# A minibinder against Dinothrombium tinctorium dUTPase

The target is deoxyuridine 5'-triphosphate nucleotidohydrolase from Dinothrombium tinctorium.

Target sequence: MSLKPILKVKKITENAHLPQKCTEFSAGFDLFSAYDYVVNPKTRILIKTDLQFEFPENCYGRIAPRSSLASKFSIDIGAGVIDADFRGNVCVVFINNGKKKFDVKKGMRIAQIICEKYESPQIVEVDCLNKTERNEQGFGSTGL

Starting binder: DPDQERAQELQERMREAVARNDADAFIAAMRALNDHFESQGDDPPFPLSPEAARQIFRDALRSQ

Folding the sequences together gives this model.
Amino acid sequence: MSLKPILKVKKITENAHLPQKCTEFSAGFDLFSAYDYVVNPKTRILIKTDLQFEFPENCYGRIAPRSSLASKFSIDIGAGVIDADFRGNVCVVFINNGKKKFDVKKGMRIAQIICEKYESPQIVEVDCLNKTERNEQGFGSTGL
Amino acid sequence: DPDQERAQELQERMREAVARNDADAFIAAMRALNDHFESQGDDPPFPLSPEAARQIFRDALRSQ
Repeated sequence: MSLKPILKVKKITENAHLPQKCTEFSAGFDLFSAYDYVVNPKTRILIKTDLQFEFPENCYGRIAPRSSLASKFSIDIGAGVIDADFRGNVCVVFINNGKKKFDVKKGMRIAQIICEKYESPQIVEVDCLNKTERNEQGFGSTGL
Repeated sequence: DPDQERAQELQERMREAVARNDADAFIAAMRALNDHFESQGDDPPFPLSPEAARQIFRDALRSQ
């Protein structure tokens, strides 16, 4: 059997909750709020998790929204890249796009984190790119 | 949207329960919110044991 990569996690305070796998096949692990917050309509806040991470080799962390909070409360997540060498308190940029206050409670699932592999390529400017079948077709080229 | 209205109502009940220091009402509303998520196949917002629910309520009182 191949060894499973390890996400090392340290709690900063007793308020922290370890990330939990959403489901067996989910890409993400649930993140929990370490504190209580009130998020007014059309505003954003930083929610502390009181967690520090050490990602597996060649991985970074991506904080992503939970679809249920998005659909039921119009919650979105801003930014979300946690660099591989960051050892600070991981915070979630929590955006309330709804019309009413949203109460965040300590111990509430507020987002998820995904360990993603990445490359750090050399940037090279060129005059031409290889053509493909899709080529310039995309969101803007199809009119949506 | 009835699903959003239900979810908002339950969070408002939790807020009101904290304001009047009513642990039973808070926990009932919190469980109802978890049930609302689960009835639609979603993971609940709160990890529930009775001990965790009471601790969430106590923490909410201190934040007022």

Every structure here is predicted, and every binding outcome is inferred from those structures without measurement.

## 1. p.His36Phe

His36, in the binder's second helix, rests against target Lys72. Were the binder to take on p.His36Phe, predicted binding would stay about the same. Phenylalanine keeps the contact, suggesting that either ring serves. The starting sequence remains the working design.

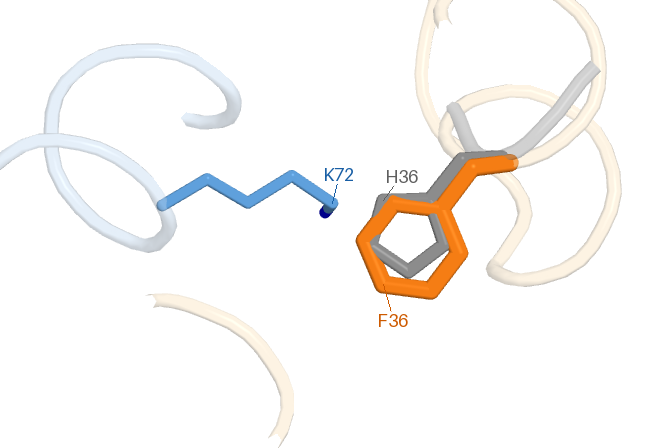
The change p.His36Phe beside target Lys72, with the old side chain gray, the new one orange and the target blue. Only one of the repeated predictions is pictured each time, with dashes for its possible hydrogen bonds; a bond that most other predictions lack is treated as absent in the text.

## 2. p.His36Asn and p.Pro45Leu

Binder His36 touches target Lys72, while loop residue Pro45 meets target Met108 and shares a backbone hydrogen bond with Arg109. Introduced together, these changes greatly improve predicted binding, and both enter the working design.

Asn36 adds a hydrogen bond to target Lys72, and Leu45 reaches target Leu69 while keeping proline's contacts. Binder Asp42 moves its salt bridge from target Lys72 to Arg66, and binder Asp3 pairs with that lysine. Fuller hydrophobic packing and new polar pairings may both contribute.

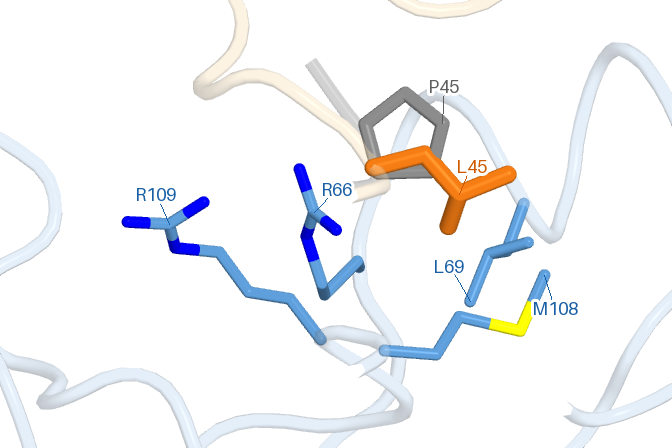
The change p.Pro45Leu with target Arg66, Leu69, Met108 and Arg109.

## 3. p.Leu33Asn

Binder Leu33, in helix 2, lies against target Phe73. The change is predicted to be highly unfavorable for binding. No reliable complex emerges, perhaps because a polar amide is a poor partner for the phenyl ring.

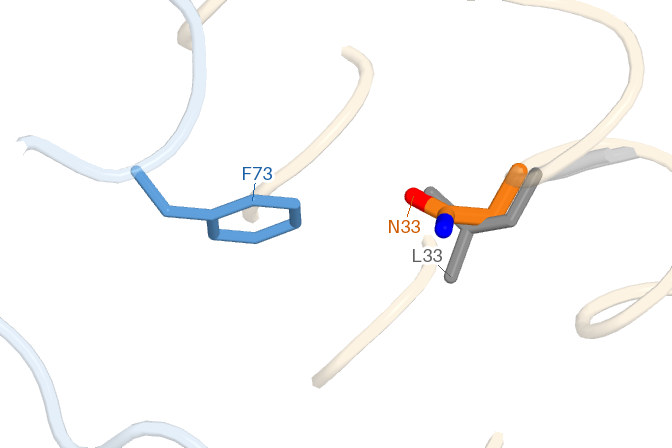
The change p.Leu33Asn, laid onto the earlier pose, near target Phe73.

## 4. p.Ile56Glu

Binder Ile56, in helix 3, contacts target Lys105. Once p.Ile56Glu is made, the modelled interaction is undermined. Glutamate touches target Lys106 instead and approaches Asp36, so lost packing and charge repulsion are both plausible costs.

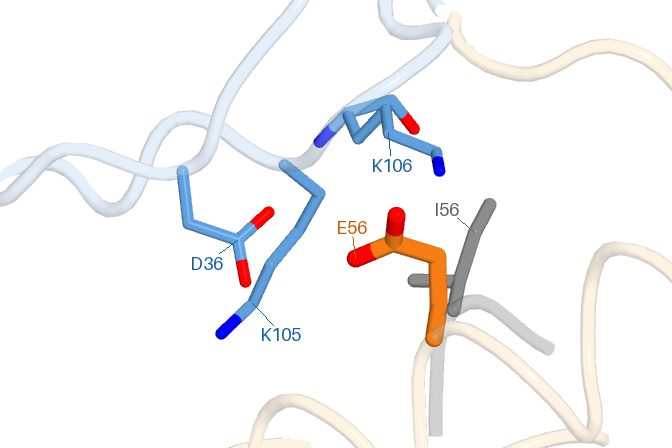
The change p.Ile56Glu with target Asp36, Lys105 and Lys106.

## 5. p.Phe37Met and p.Leu45Phe

Binder Phe37, in helix 2, spans target Arg66, Ser68, Leu69, Lys72 and Phe73; binder Leu45 covers target Leu69 and Met108. Relative to the working design, the pair seems to strongly disfavor complex formation in the model. The binder's placement becomes uncertain, so contacts cannot show whether removing one ring or adding another matters more.

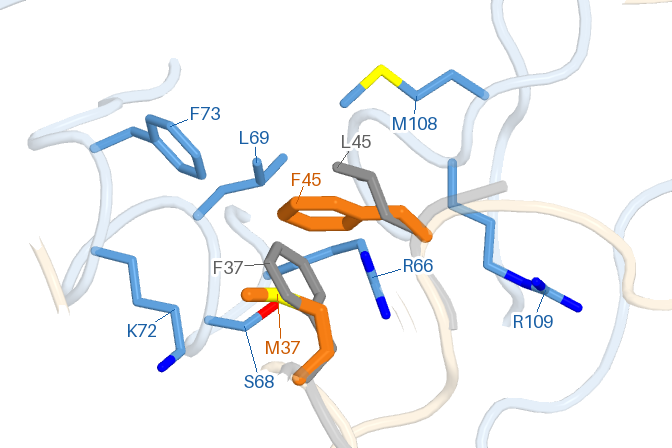
The changes p.Phe37Met and p.Leu45Phe around target Leu69, Phe73 and Met108.

## 6. p.Leu33Lys and p.Phe37Ile

Binder Leu33 and Phe37 both touch target Phe73. Were the binder to adopt these changes, the expected result would be a large loss of binding. No dependable arrangement is found. Adding a charge while removing a ring may disrupt this hydrophobic cluster.

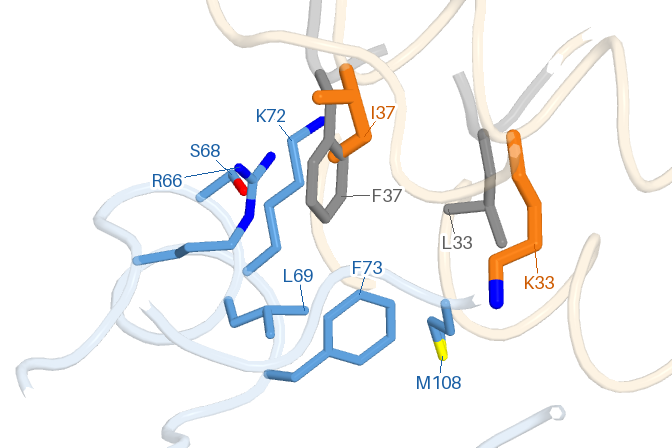
The changes p.Leu33Lys and p.Phe37Ile near target Leu69, Lys72 and Phe73.

## 7. p.Gln8Asn and p.Phe37Thr

Binder Gln8, in helix 1, meets target Phe73, part of the patch under binder Phe37. When introduced, the two changes impair predicted binding. Asn8 touches target Phe73 and Lys100, but Thr37 retains only target Ser68. Threonine's short reach is the likelier cause, though it is not tested alone.

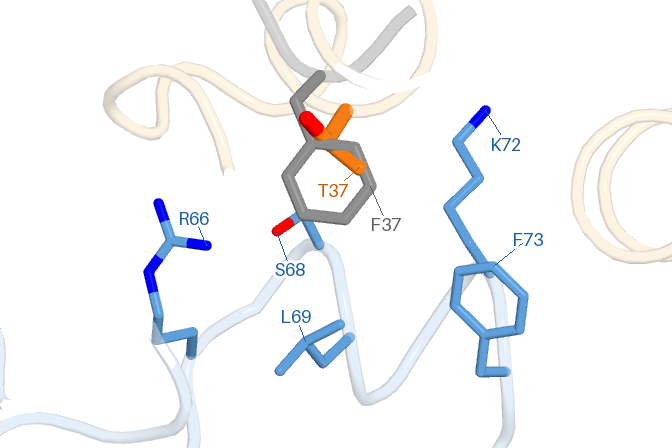
The change p.Phe37Thr with target Arg66, Ser68, Leu69, Lys72 and Phe73.

## 8. p.Arg15Gln and p.Phe37His

Binder Arg15, in helix 1, forms a salt bridge with target Asp103, while binder Phe37 covers the patch around target Leu69. The combination is computed to be very unfavorable for binding. The binder cannot be placed reliably, possibly because it loses an ion pair and gains a smaller, more polar ring.

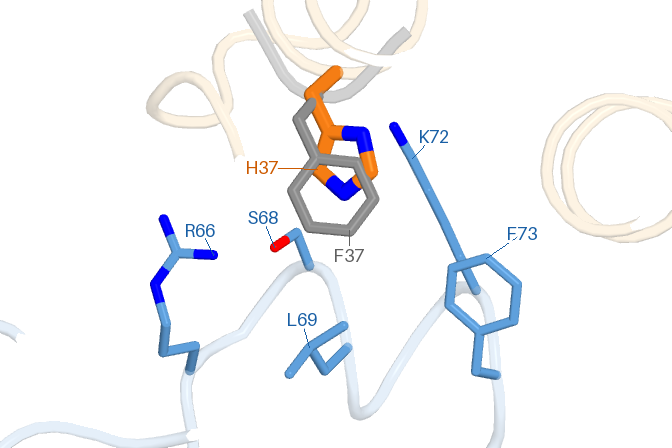
The change p.Phe37His near target Ser68, Leu69, Lys72 and Phe73.

## 9. p.Gln40Glu

Binder Gln40, in helix 2, only grazes target Ser68 and Lys72. Once p.Gln40Glu is made, the predicted interaction is strengthened. Glutamate forms a salt bridge with that lysine, and since the shape hardly alters, charge probably explains the gain. The change is carried forward.

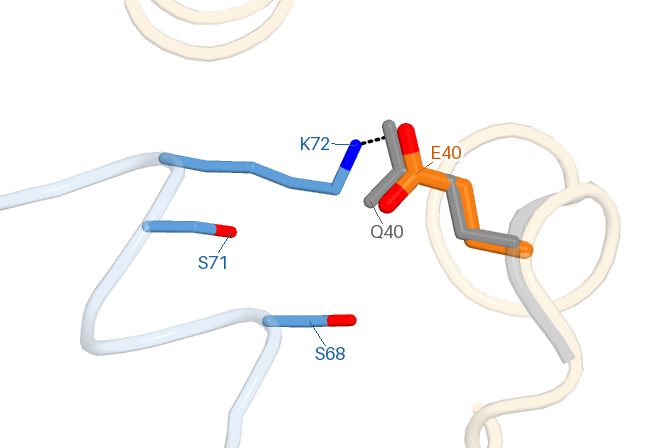
The change p.Gln40Glu with target Ser68, Ser71 and Lys72.

## 10. p.Phe37Met and p.Asp42Leu

In the binder's loop, Asp42 pairs with target Arg66 and hydrogen-bonds to Ser68; binder Phe37 touches both. Compared with the working design, this variant is predicted to disfavor complex formation. Met37 misses target Arg66 and Leu69, while Leu42 lies against target Ser67, Ser68 and Lys72. That packing apparently cannot replace the lost ring and polar bonds.

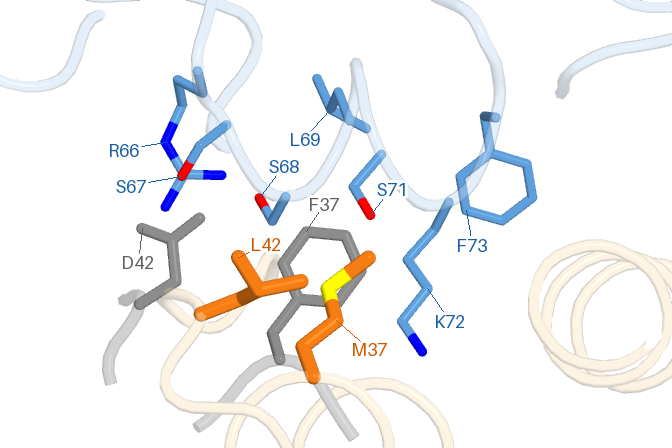
The changes p.Phe37Met and p.Asp42Leu around target Arg66, Ser68 and Lys72.

## 11. p.Gln4Phe and p.Asp43Val

Binder Gln4, in helix 1, hydrogen-bonds to the backbone of target Ser71. Binder Asp43, in the loop, sits near target Asp30 and bonds through its backbone to Arg66. Were both replaced in this way, predicted binding would fall sharply. Phe4 touches target Ser71 and Lys72, and Val43 meets target Cys22 and Arg109. Both hydrogen bonds vanish, which may outweigh any relief of repulsion between the aspartates.

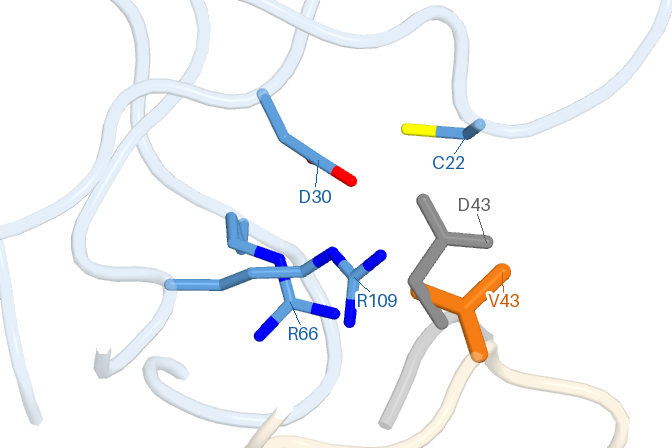
The change p.Asp43Val with target Cys22, Asp30, Arg66 and Arg109.

## 12. p.Gln11Asn and p.Asp43Leu

Binder Gln11, in helix 1, contacts target Phe73, Phe102 and Asp103, while binder Asp43 bonds to target Arg66. Introduced into this binder, the pair impairs modelled binding. Asn11 keeps a hydrogen bond to the backbone of target Asp103 but loses packing there. Leu43, like valine, meets target Cys22 and Arg109 and gives up the Arg66 bond. Either loss could be responsible.

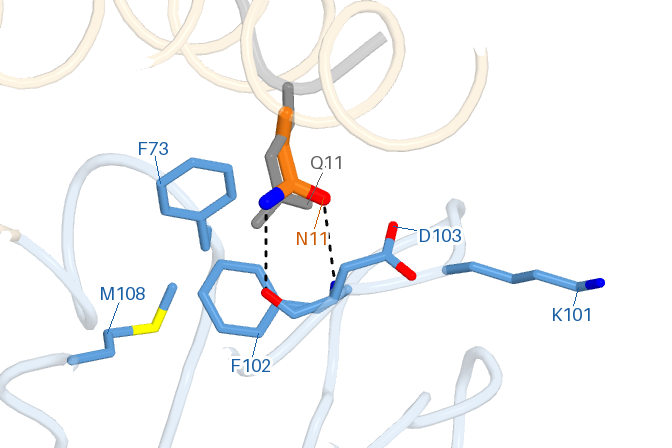
The change p.Gln11Asn near target Phe73, Phe102 and Asp103.

## 13. p.Asn36Glu and p.Leu45Trp

Binder Asn36 hydrogen-bonds to target Lys72, and binder Leu45 sits against target Leu69 and Met108. These changes are predicted to be strongly unfavorable for binding. No trustworthy complex is available to inspect, but tryptophan, like phenylalanine earlier, may be too bulky at position 45.

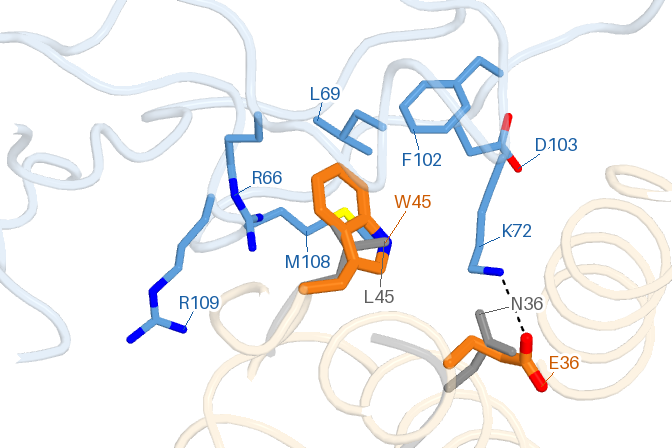
The changes p.Asn36Glu and p.Leu45Trp near target Leu69, Lys72 and Met108.

## 14. p.Phe46Tyr

In the binder's loop, Phe46 rests on target Lys105 and Met108. With p.Phe46Tyr in place, the computed interaction is strengthened, and the change joins the working design. Tyrosine has the same partners, so the contacts do not explain the gain; its hydroxyl may suit a partly exposed site.

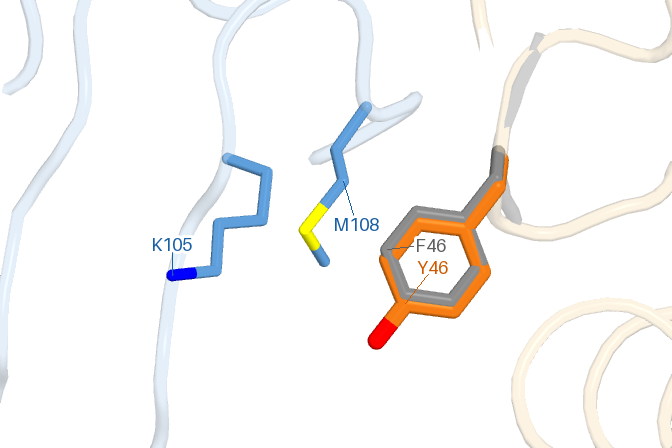
The change p.Phe46Tyr with target Lys105 and Met108.

## 15. p.Ile56Val

Binder Ile56 leans on target Lys105. Relative to the working design, p.Ile56Val seems to disfavor the predicted complex. Valine still touches the lysine, but hydrogen bonds from binder Arg15 and Pro44 to target Lys101 and Arg66, respectively, disappear. One carbon fewer may loosen the fit.

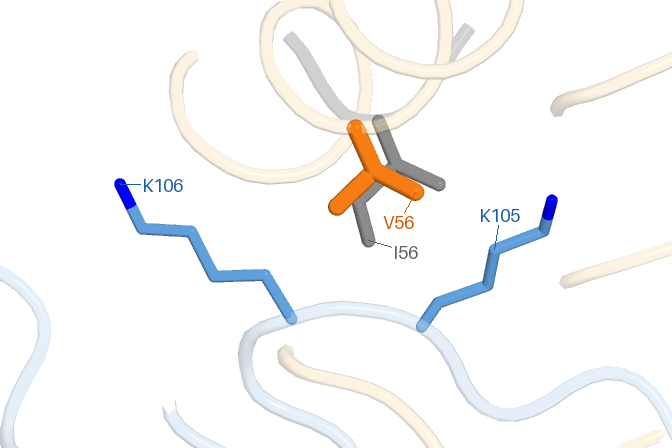
The change p.Ile56Val with target Lys105 and Lys106.

## 16. p.Gln11Tyr

Binder Gln11 lies along target Phe102 and Asp103, bonding to the latter's backbone. Were the binder to take on p.Gln11Tyr, a large loss of binding would be expected. Tyrosine keeps the bond but packs against target Phe73 instead, and binder Gln4 and Arg15 lose hydrogen bonds. The bulky ring may displace helix 1.

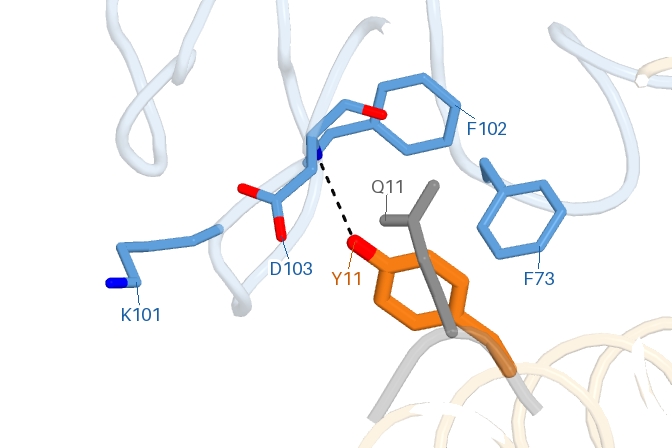
The change p.Gln11Tyr with target Phe73, Lys101, Phe102 and Asp103.

## 17. p.Asn36Lys and p.Leu48Glu

Binder Asn36 hydrogen-bonds to target Lys72, whereas Leu48, in the binder's loop, has no consistent target partner. Introduced together, the changes improve predicted binding, and both are kept. Lys36 lies against the like-charged Lys72 without that bond, and Glu48 finds no lasting partner. The contacts leave the improvement unexplained, and neither change can be credited alone.

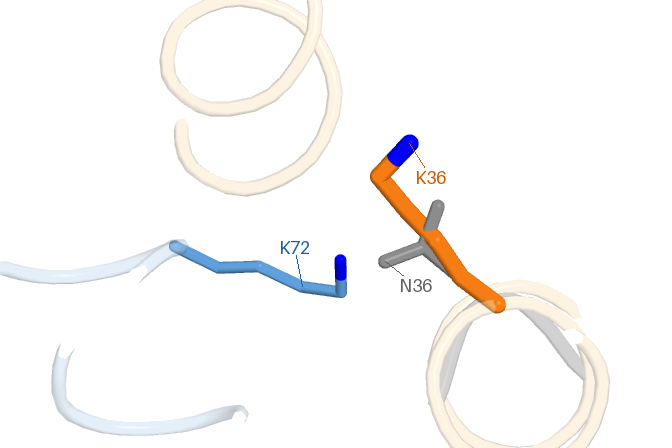
The change p.Asn36Lys beside target Lys72.

## 18. p.Leu33Tyr and p.Asp42Tyr

Binder Leu33 touches target Phe73, and binder Asp42 bonds to target Arg66 and Ser68. The two tyrosines are highly unfavorable for modelled binding. The variant has no well-defined placement; crowding and loss of the salt bridge are possible causes.

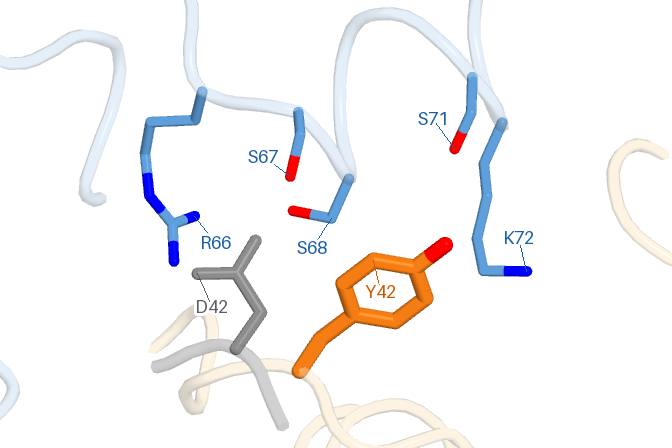
The change p.Asp42Tyr near target Arg66, Ser68 and Lys72.

## 19. p.Phe37Met and p.Glu40Gln

Binder Phe37 covers the patch around target Leu69, and binder Glu40 pairs with target Lys72. Once both changes are made, the predicted interaction is severely undermined. Each new residue touches only that lysine, and binder Pro44 loses its bond to target Arg66. The loss of the ring probably compounds the loss of the salt bridge.

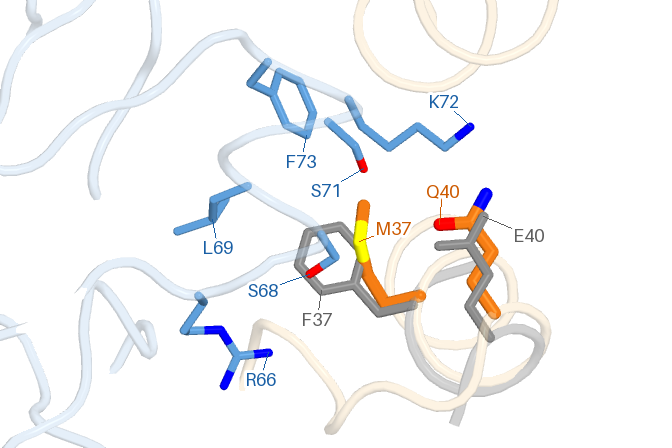
The changes p.Phe37Met and p.Glu40Gln around target Arg66, Leu69, Lys72 and Phe73.

## What the predictions favor

The best design is variant 17, predicted to bind far better than the starting sequence. It carries p.His36Lys, p.Gln40Glu, p.Pro45Leu, p.Phe46Tyr and p.Leu48Glu.

Final binder: DPDQERAQELQERMREAVARNDADAFIAAMRALNDKFESEGDDPLYPESPEAARQIFRDALRSQ

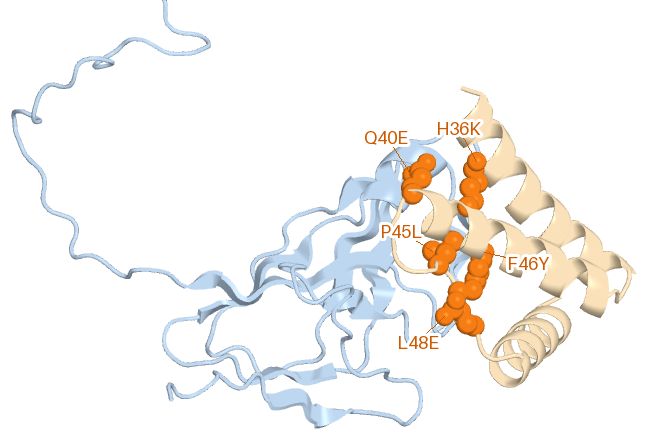
The final complex, with the target pale blue, the binder pale orange and side chains that differ from the start as orange spheres.

The predictions favor a hydrophobic center, with binder Leu33, Phe37 and Leu45 covering target Leu69, Phe73 and Met108. Beside it they favor acidic side chains at binder positions 40 and 42, paired with target Lys72 and Arg66. Binder Gln4, Gln11 and Arg15 supply hydrogen bonds to the target backbone, while binder Tyr46 and Ile56 are the preferred partners for target Lys105. Binder position 36 accepts varied chemistry.

The predictions argue against asparagine at binder position 33, tyrosine at 11, and a shorter or acidic residue at 56. Replacing binder Phe37, placing an aromatic ring at 45, or trading the aspartates at 42 and 43 for hydrophobic side chains also appears costly, although that evidence comes only from paired changes.